# Side-chain swaps in a minibinder against antitoxin HicB

The target is antitoxin HicB from Lachnospiraceae.

Target sequence: MKNIMEYKDYLGSVEFSEEDEMFFGRVLGIHSLISYEDDNAKGLISDFHNSVDEYLKWCEGEERKAEKAYNR

Starting binder sequence: SETIKEKRKRIRQRINLLFQRIIRAIIELVEEGKLEDPKLREELRSLAKQMRELEPYWRPYVKELVEELLKKADEVLQ

Predicted structure:
Amino acid sequence: MKNIMEYKDYLGSVEFSEEDEMFFGRVLGIHSLISYEDDNAKGLISDFHNSVDEYLKWCEGEERKAEKAYNR
Amino acid sequence: SETIKEKRKRIRQRINLLFQRIIRAIIELVEEGKLEDPKLREELRSLAKQMRELEPYWRPYVKELVEELLKKADEVLQ
């Protein structure tokens, strides 16, 4: 069993913070920080997808290549 | 009006963007041979300042990553 989500060829971790009482994670295998969080699993998945989409939109707007996860 | 959760999300997105821009500027300065580019150095300095201004909003689970990034930025700007 993995605590990993996948979206548009990006892998994202799934973690829980007892201190913040929130689920959180980040995209793996890239240098940039694409982080996400929510207090429930459905919201976490949604925030993961949105954060990846915003990263890709930023790369397009800057005419830069998006990083690809080297583990994919 | 904007809720606390909505504000946290907007600021988190701003922090993610700043992180991306800072790491890109560092890569350009160090790995692409642009170390003495005055525009790029000023951009990195400005981005690092903006990130530090958001320190009250750094989430615990990213704090060490942001600190290491800013330490690298300082070393490059030295």

All structures and binding effects here are computed, not measured.

## Gln13Lys + Asn16Tyr

Where does a binder with Gln13Lys + Asn16Tyr land relative to the starting design, our reference? Below it, by prediction.

In the reference, Asn16 on the binder's first helix hydrogen-bonds to the backbone and side chain of target Ser35, while binder Gln13 only grazes target Glu54. The candidate cannot be placed reliably on the target. A bulky tyrosine may not fit where the small amide sits, but either swap could be responsible.

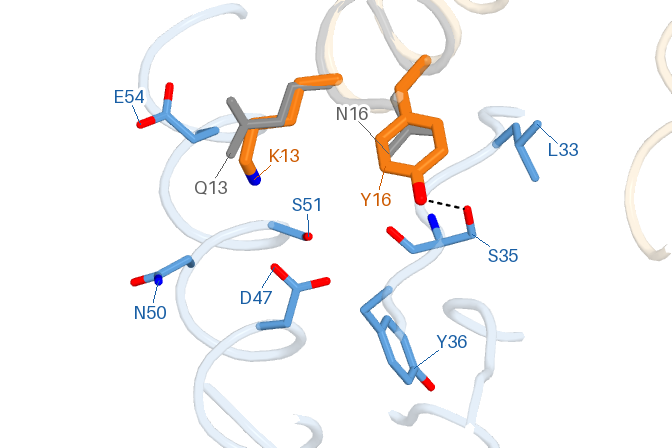
Asn16Tyr and Gln13Lys, with old side chains in gray, new ones in orange, and target residues including Ser35 and Glu54 in blue. Each close-up shows one of several predicted models, with close polar atoms joined by dashes; the discussion ignores those that don't recur across predictions.

## Leu17Val + Phe19Ile

What is the verdict on Leu17Val + Phe19Ile? It is predicted to be detrimental.

Binder Leu17 rests against target Trp58, and binder Phe19 against target Ser32 and Leu33. With both replaced, no trustworthy complex emerges. Valine and isoleucine are smaller than the residues they replace and branch next to the backbone, which may cost reach or helix stability.

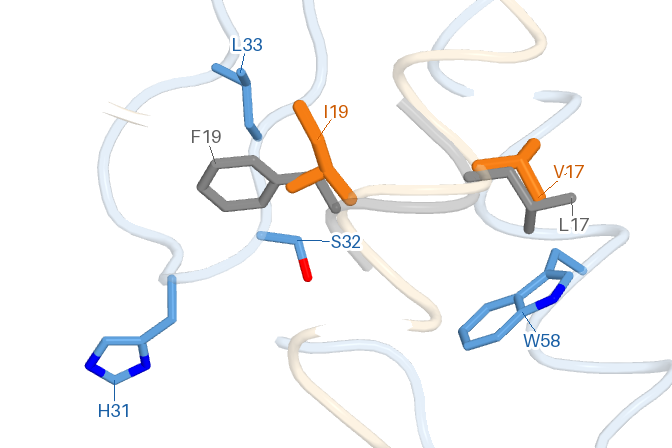
Leu17Val and Phe19Ile with target His31, Ser32, Leu33 and Trp58.

## Arg12Met + Arg24Phe

Does Arg12Met + Arg24Phe give tighter, looser or the same binding? About the same, as modelled.

Binder Arg12 forms salt bridges with target Glu37 and Asp47; methionine instead lies along the target strand from Ser35 to Glu37. Binder Phe24 removes a positive charge beside target Arg64 and adds contact with target Trp58, while binder Lys9 gains a salt bridge to target Asp38. Gains and losses may cancel, and the reference stays.

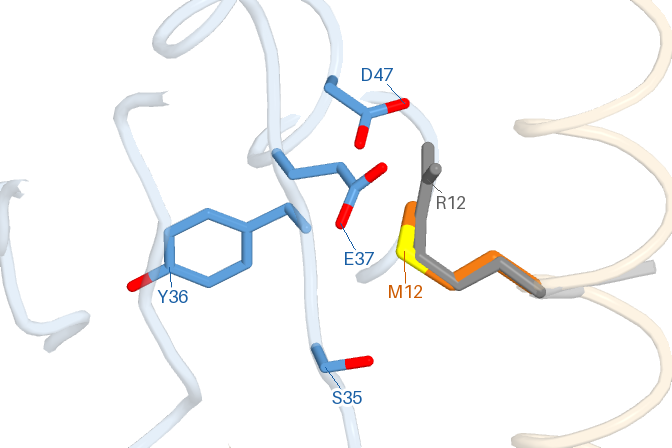
Arg12Met with target Ser35, Tyr36, Glu37 and Asp47.

## Glu28Tyr

What does Glu28Tyr do to target engagement? Probably no change, according to the prediction.

Binder Glu28 gives up its salt bridge to target Arg64, and the tyrosine finds no lasting partner. Binder Arg24 picks up contact with target Trp58, which may compensate, or the bridge may simply be worth little. The swap is not kept.

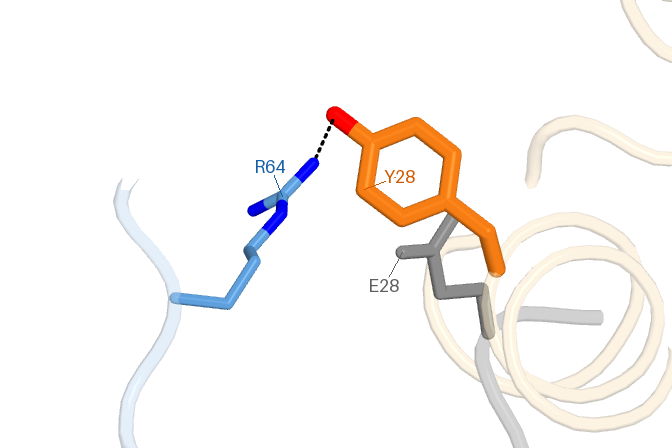
Glu28Tyr with target Arg64.

## Arg24Asn

Does Arg24Asn help or harm predicted binding? Neither, really.

Binder Arg24 lies against target Arg64, bringing two positive charges together. Neutral asparagine keeps that contact and also meets target Trp58. That looks favorable, and the contacts do not explain the lack of gain. The starting design remains the reference.

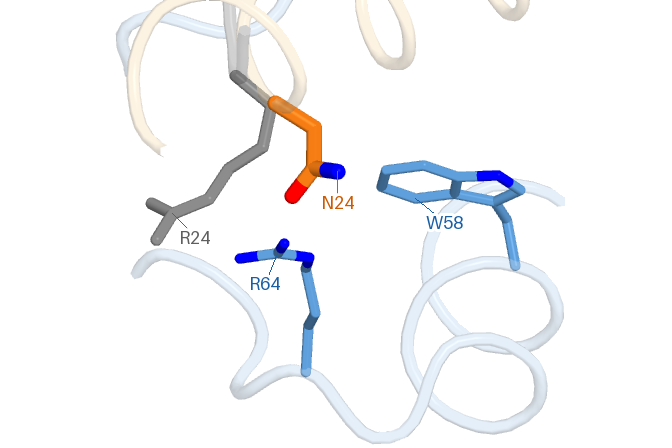
Arg24Asn with target Trp58 and Arg64.

## Leu17Met + Phe19Ile

Where does the Leu17Met + Phe19Ile candidate land relative to the reference? It is computed to fall below it.

The modelled placement is too uncertain to show what becomes of the contacts with target Trp58, Ser32 and Leu33. Both candidates carrying Phe19Ile have lost ground, whether binder position 17 is short or long. That casts suspicion on the isoleucine without isolating it.

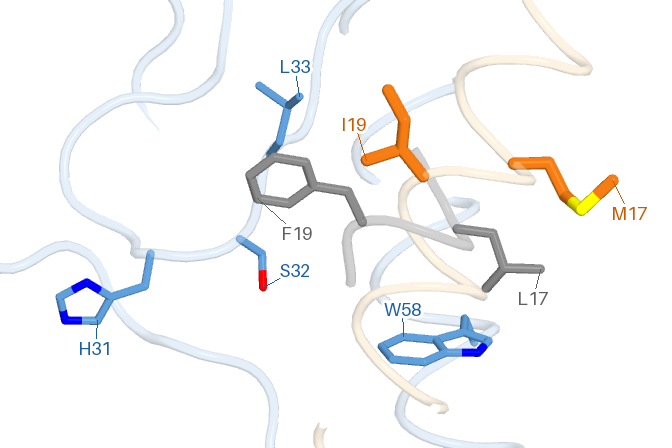
Leu17Met and Phe19Ile with target His31, Ser32, Leu33 and Trp58.

## Glu28Gln

What is the verdict on Glu28Gln? Neutral, by prediction.

Glutamine has nearly the shape of glutamate but no charge, and the salt bridge to target Arg64 fades to a glancing touch. Two different swaps have now removed this bridge without penalty, suggesting that it contributes little. The binder keeps Glu28.

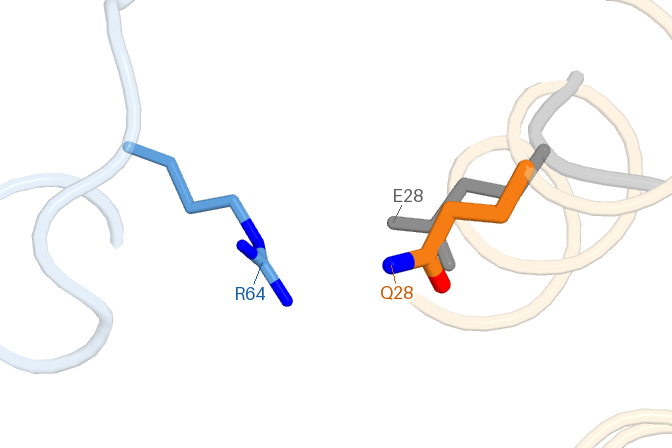
Glu28Gln with target Arg64.

## Ile23Tyr

Is binding tighter, looser or the same with Ile23Tyr? Tighter, as modelled.

Binder Ile23, on the first helix, sits against His31 in a target loop. Tyrosine keeps that contact and adds a hydrogen bond to the histidine. A broad ring with a polar tip plausibly suits this aromatic, polar neighbor better than a branched hydrocarbon does. This candidate becomes the reference.

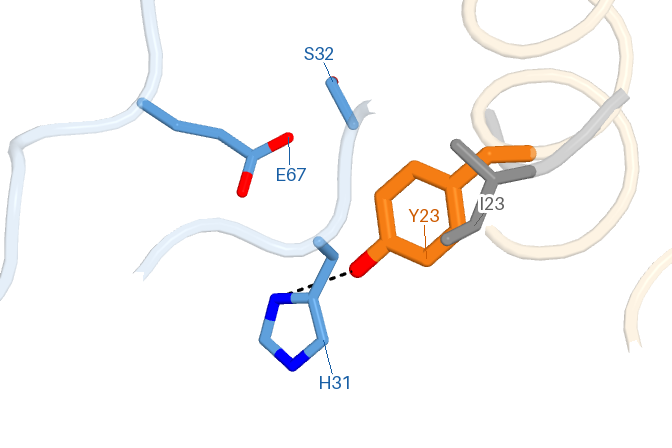
Ile23Tyr with target His31, Ser32 and Glu67.

## Leu17Met

What follows for target engagement from Leu17Met alone? The prediction is for little or no change.

Methionine fails to hold the contact that binder Leu17 makes with target Trp58, so that contact seems dispensable. This points further toward Phe19Ile as the trouble in the earlier pair, although the binder now also carries Tyr23. Leucine stays.

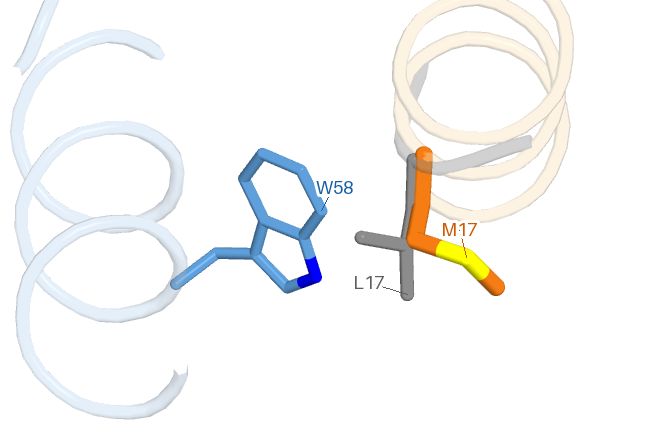
Leu17Met with target Trp58.

## Asn16Asp

Does Asn16Asp help or harm the binder? Neither, as computed.

Aspartate preserves both hydrogen bonds to target Ser35, while its packing shifts from target Ile34 to Leu33. A short side chain able to make those bonds appears sufficient, even when charged. The reference is unchanged.

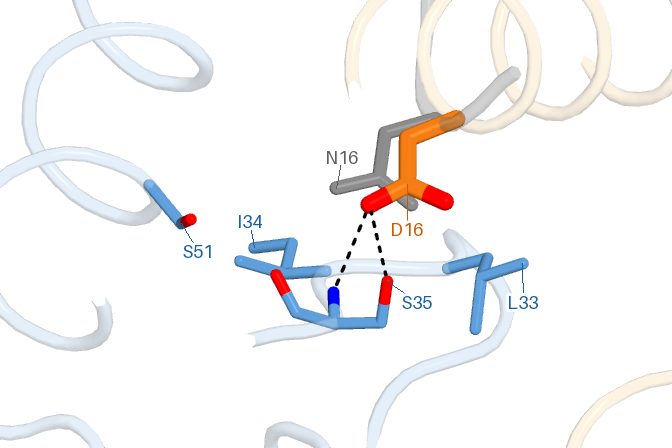
Asn16Asp with target Leu33, Ile34 and Ser35.

## Lys5Leu

Where does Lys5Leu land relative to the reference? On par, by prediction.

Binder Lys5, early in the first helix, forms a salt bridge with target Asp38, whereas leucine only brushes target Met22 and Asp38. The hydrogen bond from binder Tyr23 to target His31 also disappears, hinting that the tyrosine's benefit owes more to its ring. The swap is set aside.

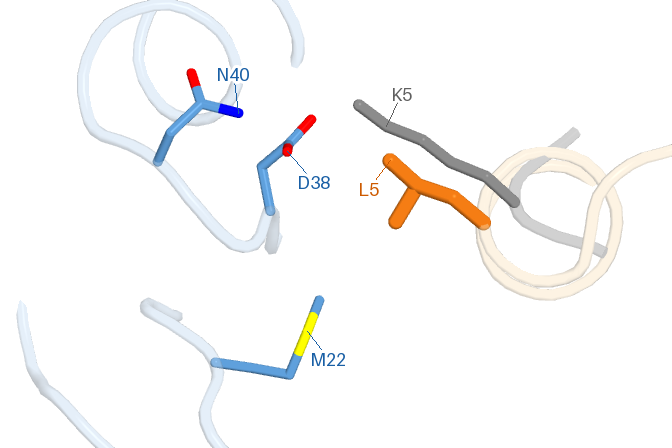
Lys5Leu with target Met22, Asp38 and Asn40.

## Arg21Met

What is the verdict on Arg21Met? The computed effect is neutral.

Arginine and methionine both lean on target Trp58. The contact probably relies on the nonpolar stretch that both side chains offer, with little role for charge. The reference keeps Arg21.

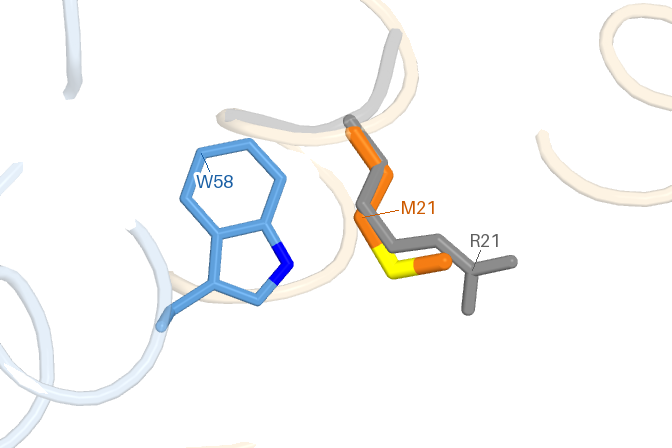
Arg21Met with target Trp58.

## Phe19His + Tyr61Ile

Does Phe19His + Tyr61Ile tighten binding, loosen it or leave it the same? It is predicted to stay about the same.

Binder His19 retains the packing against target Ser32 and Leu33 and adds a hydrogen bond to the latter's backbone, consistent with a flat ring suiting this spot. On the binder's third helix, Ile61 loses tyrosine's hydrogen bond to target Glu37 but extends its contact from target Phe24 to Gly25 and Arg26. Binder Arg12 gains contacts with target Ser35, while binder Tyr23 loses its hydrogen bond. These trades may balance, and neither swap is kept.

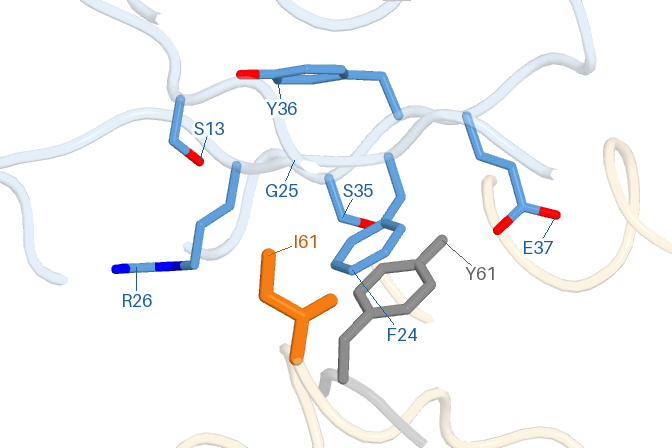
Tyr61Ile with target Phe24, Gly25, Arg26 and Glu37.

## Asn16Val + Tyr23Trp

How should Asn16Val + Tyr23Trp affect target engagement? The prediction is that it probably weakens.

Valine's side chain cannot hydrogen-bond to target Ser35, and tryptophan leaves target His31 for Glu67. Despite new polar contacts elsewhere, binder Leu17 and Arg21 come away from target Trp58, and binder Gln20 from target Tyr55. Two useful sites seem disturbed at once, so the blame cannot be divided. The reference stands.

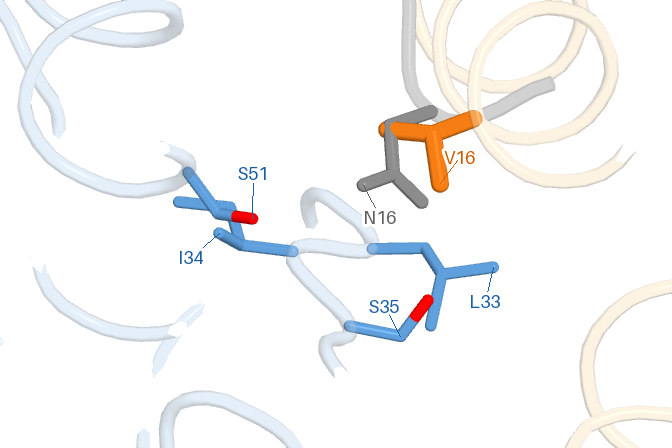
Asn16Val with target Leu33, Ile34 and Ser35.

## Gln20Phe + Tyr61Asn

Does Gln20Phe + Tyr61Asn help or harm predicted binding? It helps, by a wide margin.

Binder Gln20 lies against Tyr55 and Trp58 on a target helix. Phenylalanine keeps both and reaches target Cys59 and Glu62, and its ring plausibly suits this aromatic patch better than an amide. Binder Asn61 still meets target Phe24, trading the hydrogen bond with target Glu37 for one from its own backbone to target Arg26.

Elsewhere, binder Arg8 gains a salt bridge to target Asp20, while the binder's Tyr23 hydrogen bond, Glu28 salt bridge and Arg21 packing are lost. The credit belongs to the pair, and both swaps enter the reference.

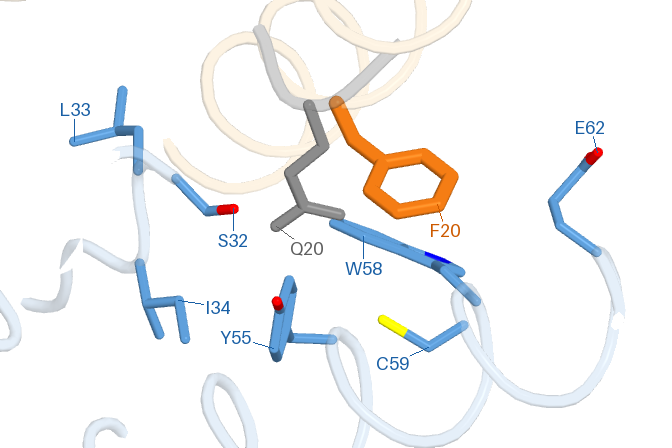
Gln20Phe with target Tyr55, Trp58, Cys59 and Glu62.

## Arg24Asn on the updated reference

Where does Arg24Asn land relative to this reference? Above it, as modelled, and the swap is kept.

Binder Arg24 again crowds the like charge of target Arg64, whereas asparagine only skims target Glu62 and Arg64. Binder Arg8 also gains a salt bridge to target Glu37. Easing repulsion may matter more alongside the swaps adopted since, though the contacts do not settle why the same change was neutral before.

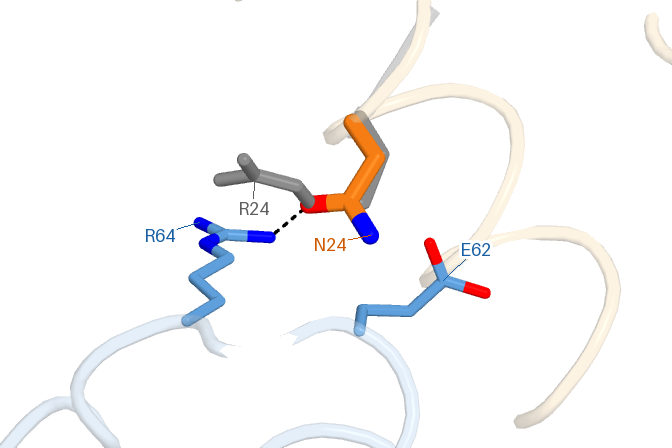
Arg24Asn with target Glu62 and Arg64.

## The resulting design

The best design carries Gln20Phe + Ile23Tyr + Arg24Asn + Tyr61Asn. It is predicted to be far better than the start, with a confidently modelled interface.

Final sequence: SETIKEKRKRIRQRINLLFFRIYNAIIELVEEGKLEDPKLREELRSLAKQMRELEPYWRPNVKELVEELLKKADEVLQ

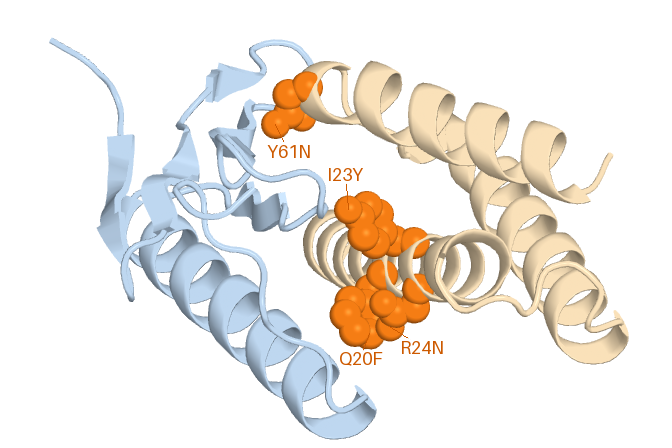
The final complex, with the target pale blue, the binder pale orange, and side chains that differ from the start as orange spheres.

## What HicB wants from a binder

The predictions favor rings along the binder's first helix: phenylalanine at 20 against target Tyr55 and Trp58, tyrosine at 23 against target His31, and phenylalanine or histidine at 19 against target Ser32 and Leu33. The support for Phe20 comes jointly with binder Asn61, which meets target Phe24 and Arg26. In that setting, small, neutral asparagine is preferred to arginine at binder position 24.

Binder position 16 suits a short hydrogen-bonding partner for target Ser35, either asparagine or aspartate. Binder Arg8, Arg12 and Arg59 pair with the target's acidic residues, though none is tested alone, while the charges at binder positions 5, 21 and 28 appear optional.

The predictions discourage tyrosine or valine at binder position 16, isoleucine at 19 and tryptophan at 23, with the caution that each is seen only alongside another swap.